The target is an ASCH domain-containing protein from Lachnospiraceae, possibly a single domain of it.

Target sequence: MDRAFIVKEHWGNLILDGSKPWEIRGTGTQVRGRVGVIFSGTGMIQGSVEIVGSSLLLREDFDMFRKYHHIPGEFDSLPYGEPHIWYLKEAIRFTEPIPYRHPQGAVIWVNLSKGERKE

Starting nanobody, numbered sequentially along the chain: QVQLVESGGGLVQAGDSLRLSCAASGLTSSDYALGWFRQAPGREREFVASILWNSDDTYGTDSVKGRFAISRDNAKNTMYLQMNSLKPEDTAVYYCAAVIIVSRYRLRYYWGQGTQVTVSS

Structure prediction before any mutation:
């Protein structure tokens, strides 16, 4: 596990509970495999999840799969010009969250393989 | 081949009930969702209700909540839309849809031919 993504705690809890298999972002991702999940503002990797794919989010997807993304409101209220789905599976919540060093300016991704992890 | 065939549409009076059926064939995966959409003349197709795969989890758009109920009979591969307290504004062609997640994690939509529902006042 050489990278993690940052998410607000509310959404992160839904992801780590397995209740939110769709993370909605303003862009797609080519990242695949096991990644850490960081709750923003905590300094900690709270768990991990597998990214298995990504695709454009259509209005029909938003409407039919509200139970997957949990976003309230309407598709047109999303803060993205081209929202995308990151497909998530096999969430694992850590019993002991792992500290990491937050790189200055990191907003979405943290690279753990370059010494971003605390020992 | 996936095929969806709607039935049960017709002309009714305001306040009446109808039940739409969507017979599905060719769905070989258990990982699909079913839904109803509708399109009135001169308007874009809009979402009505959905039921997620292998669960009782349903969702209906606000304009139909409390009046329409979606259900599925897995033994018959049939989805239903029970429409109660019909209003003239519910007049539309109703389409069923099936959605599966395929390899590469893309959604594939399959659509029926539509069935007309007309509600007169």
């Amino acid at each position: 596990m050489d990278r993690a993504f940052i998410v607000k705690e509310h959404w992160g809890n839904l992801i780590l509970d397995g209740s939110k298999p769709w993370e909605i972002r303003g862009t797609g991702t080519q990242v695949r495999g096991r990644v850490g999940v960081i709750f923003s503002g905590t300094g900690m990797i709270q768990g991990s999840v597998e990214i298995v794919g990504s695709s454009l989010l259509l209005r029909e997807d938003f409407d039919m799969f509200r139970k997957y993304h949990h976003i309230p409101g309407e598709f047109d209220s999303l803060p993205y010009g081209e929202p995308h789905i990151w497909y998530l599976k096999e969430a694992i919540r850590f019993t002991e969250p792992i500290p990491y060093r937050h790189p200055q300016g990191a907003v979405i991704w943290v690279n753990l393989s370059k010494g971003e992890r605390k020992e | 081949q996936v095929q969806l065939v709607e039935s049960g549409g017709g002309l009714v009076q305001a306040g009446d009930s109808l039940r739409l059926s969507c017979a599905a064939s060719g769905l070989t995966s258990s990982d699909y969702a079913l839904g109803w959409f509708r399109q009135a003349p001169g308007r874009e197709r809009e979402f009505v209700a959905s039921i997620l795969w292998n669960s009782d989890d349903t969702y209906g758009t606000d304009s139909v909540k409390g009046r329409f109920a979606i259900s599925r009979d897995n033994a018959k591969n049939t989805m239903y839309l029970q429409m109660n307290s019909l209003k003239p504004e519910d007049t539309a062609v109703y389409y069923c849809a099936a959605v599966i997640i395929v390899s590469r994690y893309r959604l594939r939509y399959y659509w029926g031919q539509g069935t007309q529902v007309t509600v007169s006042s």

All structures, and all judgments of whether a change strengthened, weakened or preserved binding, were computed rather than measured.

The first candidate carried A33->I in the binder's CDR1, where alanine lay against target F65. It ranked level with the starting sequence, which remained the working design. Isoleucine reached target M64 as well as F65, but binder S50 lost its hold on M64 and binder L52 left F65. The added bulk probably traded one set of contacts for another.

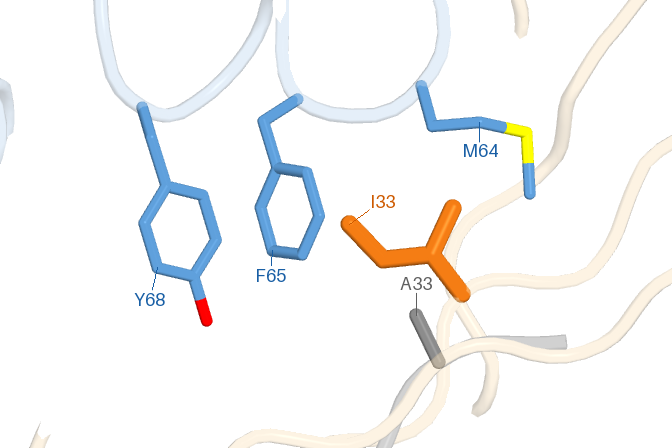
A33->I beside target M64, F65 and Y68, with the old side chain in gray, the new one in orange and target residues in blue. Dashes in these pictures mark polar contacts in a single prediction; only those that persist from model to model count as bonds in the text.

The second candidate paired A33->M with Y105->N in CDR3. The alanine had touched target F65, while the tyrosine lay on target V52, G53 and Y87 and hydrogen-bonded to Y87 through its backbone. The predicted effect was neutral, and neither change was kept. Methionine covered M64 and F65, though binder L52 again left F65. Asparagine retained only the contacts with Y87, so gains and losses may have cancelled.

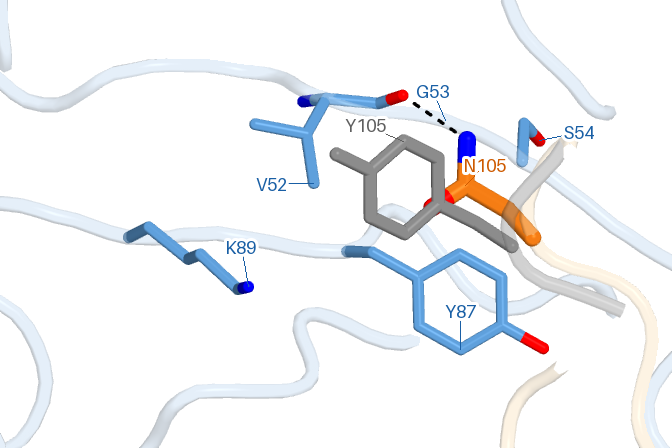
Y105->N with target V52, G53, S54, Y87 and K89.

Y105->H was tried alone, replacing the same tyrosine on the target's V52, G53 and Y87. The ranking hardly moved, and tyrosine stayed. Histidine touched only V52 and lacked the backbone hydrogen bond, which suggests that the design depended little on this patch.

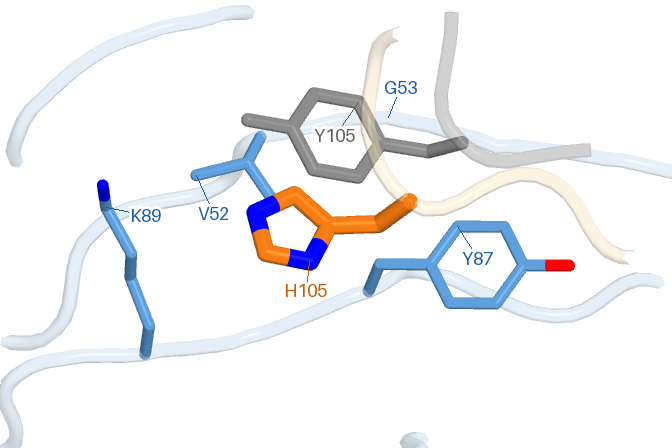
Y105->H with target V52, G53, Y87 and K89.

In CDR2, S50->M replaced a serine that rested on target M64 and hydrogen-bonded to its backbone. This candidate ranked far worse. No reliable binding arrangement emerged, so there were no new contacts to interpret. A long side chain probably had no room so close to the target's helix.

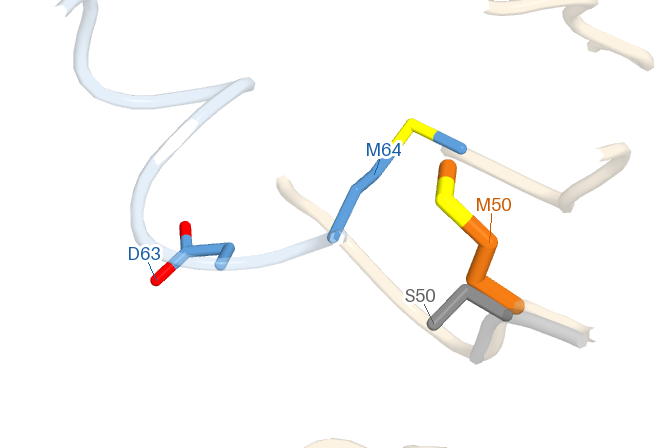
S50->M, laid onto the earlier design's pose, with target D63 and M64.

G35->F altered a CDR1 glycine that only grazed target M64. The predicted effect was strongly negative, and the glycine was retained. The complex could not be modelled with confidence. A phenyl ring here may have crowded M64 or disturbed the nanobody's own packing.

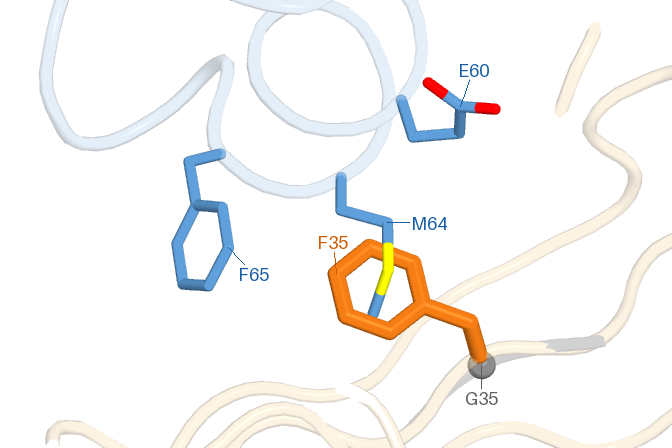
G35->F, laid onto the earlier design's pose, with target E60, M64 and F65.

The next candidate carried Y109->Q in CDR3. The tyrosine had lain against target E60, D61 and M64, hydrogen-bonding to both the side chain and backbone of D61. The candidate ranked far higher and became the working design. Glutamine hydrogen-bonded to both E60 and D61. Elsewhere, binder D31 gained packing and a hydrogen bond with target Y68, and binder A33 reached M64. A slimmer, flexible amide likely suited the two carboxylates and let the binder settle more closely along the helix.

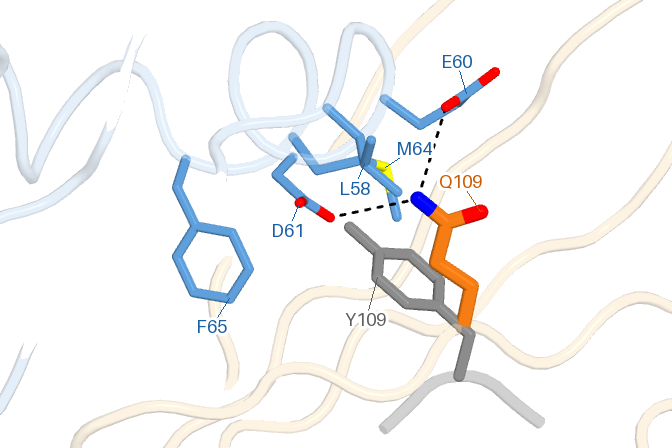
Y109->Q with target L58, E60, D61, M64 and F65.

D31->V then replaced the CDR1 aspartate that leaned on and hydrogen-bonded to target Y68. It ranked far lower than the working design and was dropped. Valine made no lasting contact, and the binder shifted. Its Y32 met target W22, while its A33, F37 and F47 lost target M64, E60 and D63, respectively. A branched, nonpolar residue may have fitted this loop position poorly, with consequences across the interface.

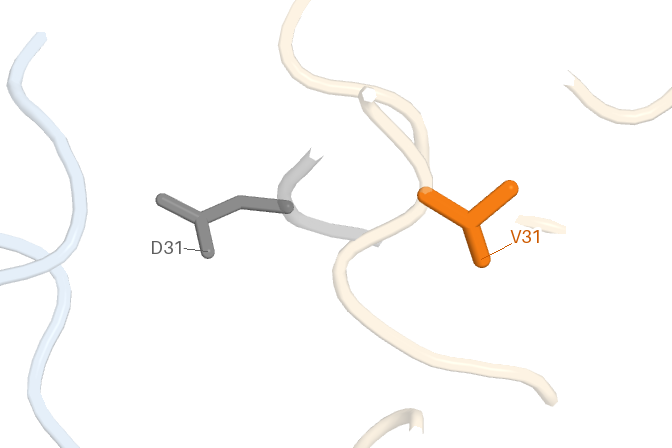
D31->V, with the old binder laid onto the new pose and no target residue near enough to be drawn.

R106->Y and L107->F came together in CDR3. The arginine had only brushed target S55 and Y87, whereas the leucine sat against target W22, D61 and I85. The pair had a large negative predicted effect and was set aside. No dependable pose was found. Two adjacent aromatic rings may have overfilled the site or reshaped the loop, but neither change could be blamed individually.

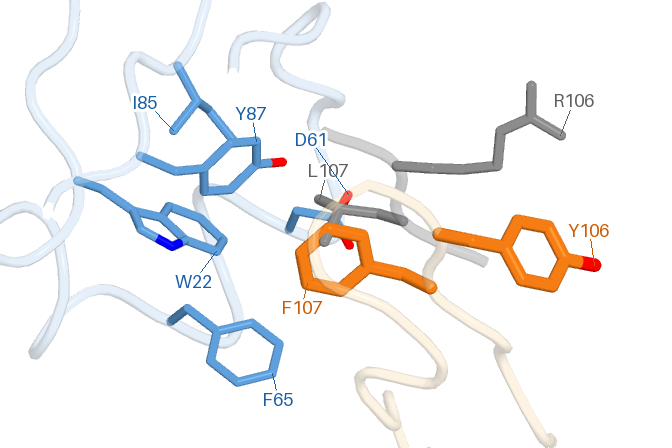
R106->Y and L107->F with target W22, D61, F65, I85 and Y87.

Y59->Q exchanged a CDR2 tyrosine that lay along target R66. The candidate ranked about the same, so the working design stood. Glutamine preserved the R66 contact and added a hydrogen bond to the backbone of target D63. The ring thus seemed dispensable, and the new bond brought no evident benefit.

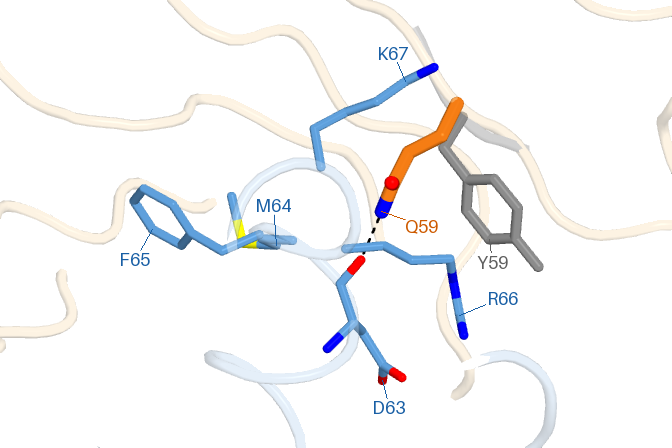
Y59->Q with target D63, M64, F65, R66 and K67.

A33->T revisited the binder alanine, which by then touched both M64 and F65 of the target. It ranked worse, and alanine stayed. Threonine kept both contacts and hydrogen-bonded to the M64 backbone, but binder D31 no longer packed against target Y68. Since isoleucine and methionine had been tolerated in the starting design, polarity next to two hydrophobic residues was a likelier problem than size alone.

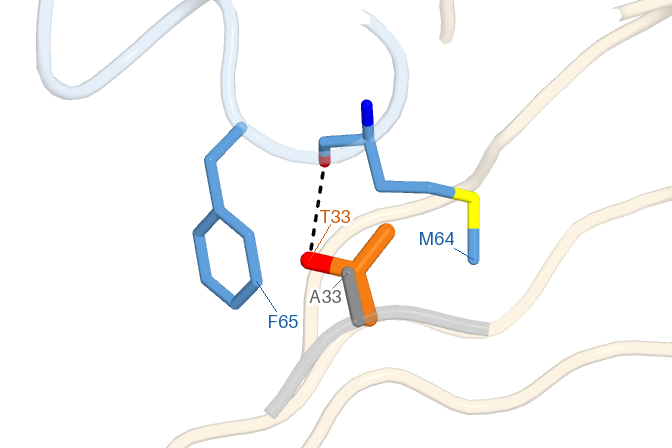
A33->T with target M64 and F65.

Another candidate combined Y59->R with Y105->D. The first tyrosine had touched target R66, and the second target G53 and Y87. The predicted effect was negative, and both tyrosines remained. Each new residue kept its predecessor's contacts, but the arginine put a positive charge close to R66. Repulsion there was a plausible cause, as was the cost of desolvating an aspartate against Y87. The pairing left the question open.

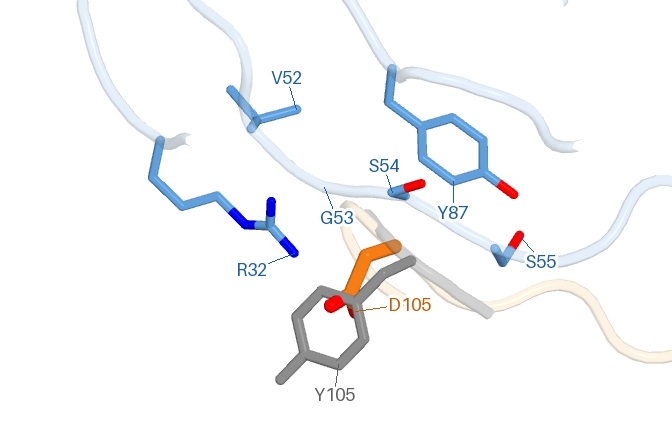
Y105->D with target R32, V52, G53, S54, S55 and Y87.

S50->F returned to the CDR2 serine resting on target M64. The candidate ranked far below the working design. As with methionine, no trustworthy arrangement of the complex was obtained, which strengthened the inference that this position had room only for a small residue.

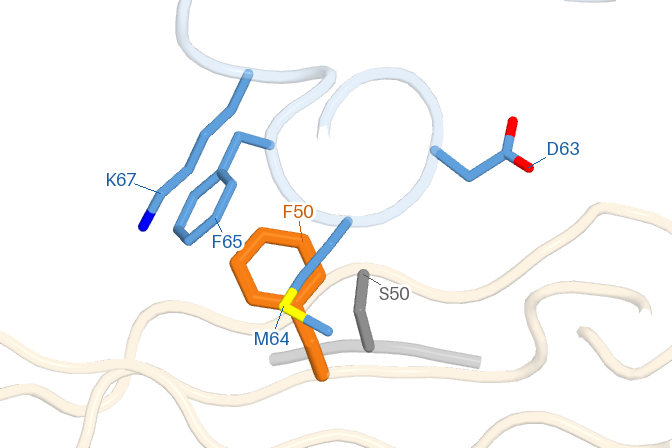
S50->F with target D63, M64, F65 and K67.

L34->F in CDR1 was paired with D57->R in CDR2. The leucine had made marginal contact with target M64, and the aspartate lay against target K67. Together they ranked much worse and were discarded. Both new residues had the same contacts as the old ones. Binder R104 gained target P21, W22 and Y68, while binder D31 lost Y68 and A33 lost M64. Phenylalanine may have distorted CDR1, or arginine may have been unfavorable beside a lysine, but the two effects were not separated.

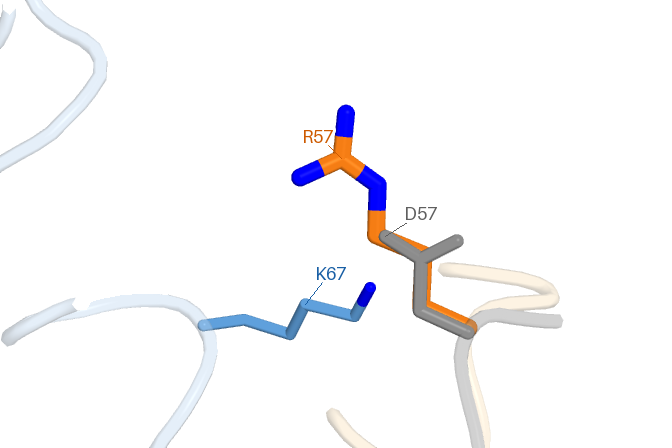
D57->R with target K67.

S50->Y and Y105->R changed the binder serine on target M64 and the tyrosine on target G53 and Y87. The predicted effect was strongly negative, leaving the working design as it was. Y50 still touched M64, and R105 met V52 and Y87, hydrogen-bonding to the V52 backbone. Binder D57 formed a salt bridge with target K67, and binder R104 reached target P21 and W22. However, binder D31 again lost target Y68, and A33 lost M64. The earlier substitutions made bulk at position 50 the likelier cause, although the arginine could have contributed.

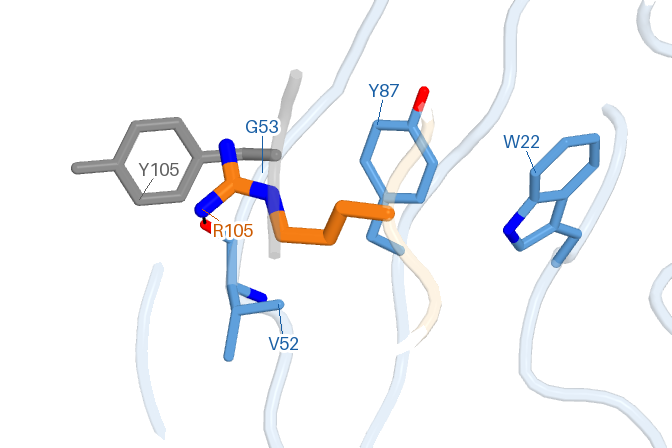
Y105->R, with the old binder laid onto the new pose, near target W22, V52, G53 and Y87.

V99->I and S103->P both fell in CDR3. The valine had packed against target M64 and F65, while the serine had no persistent partner on the target. This candidate ranked better, and both changes entered the working design. Isoleucine kept M64 and F65 and extended to target E60, whereas proline stayed clear of the target. The extra carbon may have improved the fit, the proline may have stiffened the loop, or both may have helped.

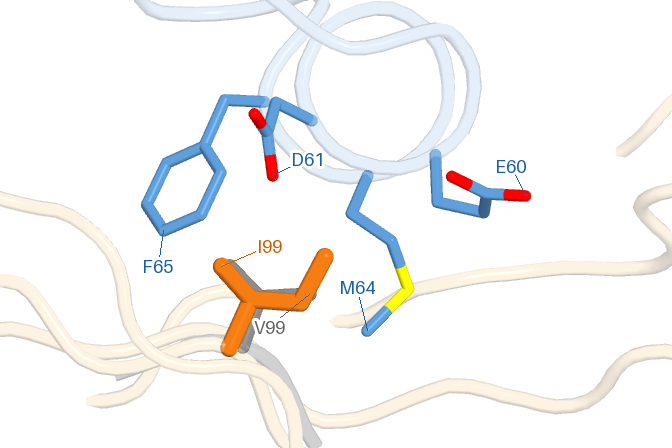
V99->I with target E60, D61, M64 and F65.

D31->N and D57->S replaced two binder aspartates, the first packed against and hydrogen-bonded to target Y68, the second lying on target K67. The ranking was essentially unchanged, and the aspartates were kept. Asparagine and serine made only glancing contact with those partners, so neither original interaction appeared essential. The earlier result with valine at position 31 therefore probably reflected its shape or hydrophobicity more than the loss of one hydrogen bond.

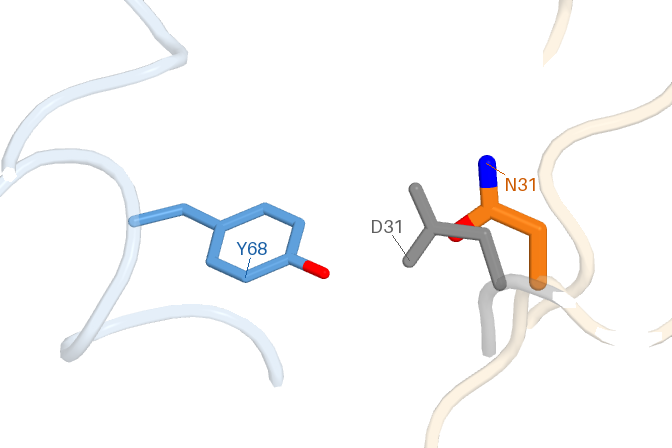
D31->N with target Y68.

The best design overall carried Y109->Q, V99->I and S103->P. It ranked far higher than the starting nanobody, and its interface was predicted with confidence.

Final sequence: QVQLVESGGGLVQAGDSLRLSCAASGLTSSDYALGWFRQAPGREREFVASILWNSDDTYGTDSVKGRFAISRDNAKNTMYLQMNSLKPEDTAVYYCAAIIIVPRYRLRQYWGQGTQVTVSS

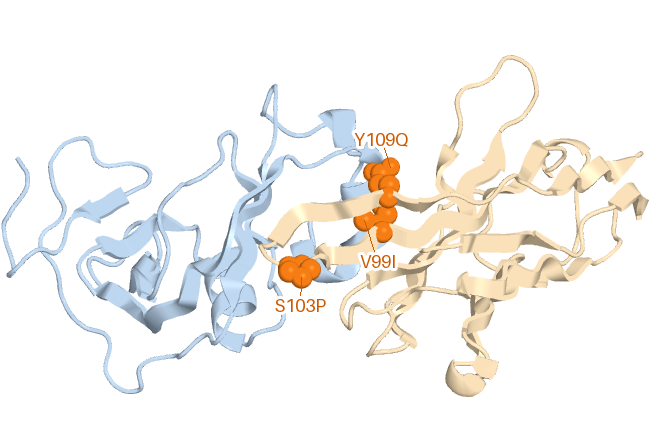
The final complex, with the target in pale blue, the binder in pale orange and side chains that differ from the start as orange spheres.

The predictions favored a binder fitted closely along the target's helical stretch from E60 to Y68. Target M64 and F65 formed the hydrophobic center, covered between them by binder A33, F37, F47, L52, I99 and I101. Position 33 was best left small and nonpolar, and isoleucine at 99 was favored in company with proline at 103. The acidic E60 and D61 preferred a flexible hydrogen-bond donor, and glutamine at binder position 109 gave the largest predicted gain. Binder R45 added a salt bridge to E60, while L107 covered target W22, D61 and I85.

The edges were more forgiving. Binder position 31 accepted aspartate or asparagine near target Y68, position 59 accepted tyrosine or glutamine against target R66, and position 105 accepted tyrosine or histidine on the target's strands.

The predictions argued most clearly against bulk at binder positions 35 and 50, valine at 31 and threonine at 33. Paired changes also cast doubt on aromatics at 34, 106 and 107, charged residues at 105, and arginines facing target R66 or K67. Extra hydrogen bonds did not by themselves raise predicted binding, and keeping the close fit around M64 and F65 appeared to matter more.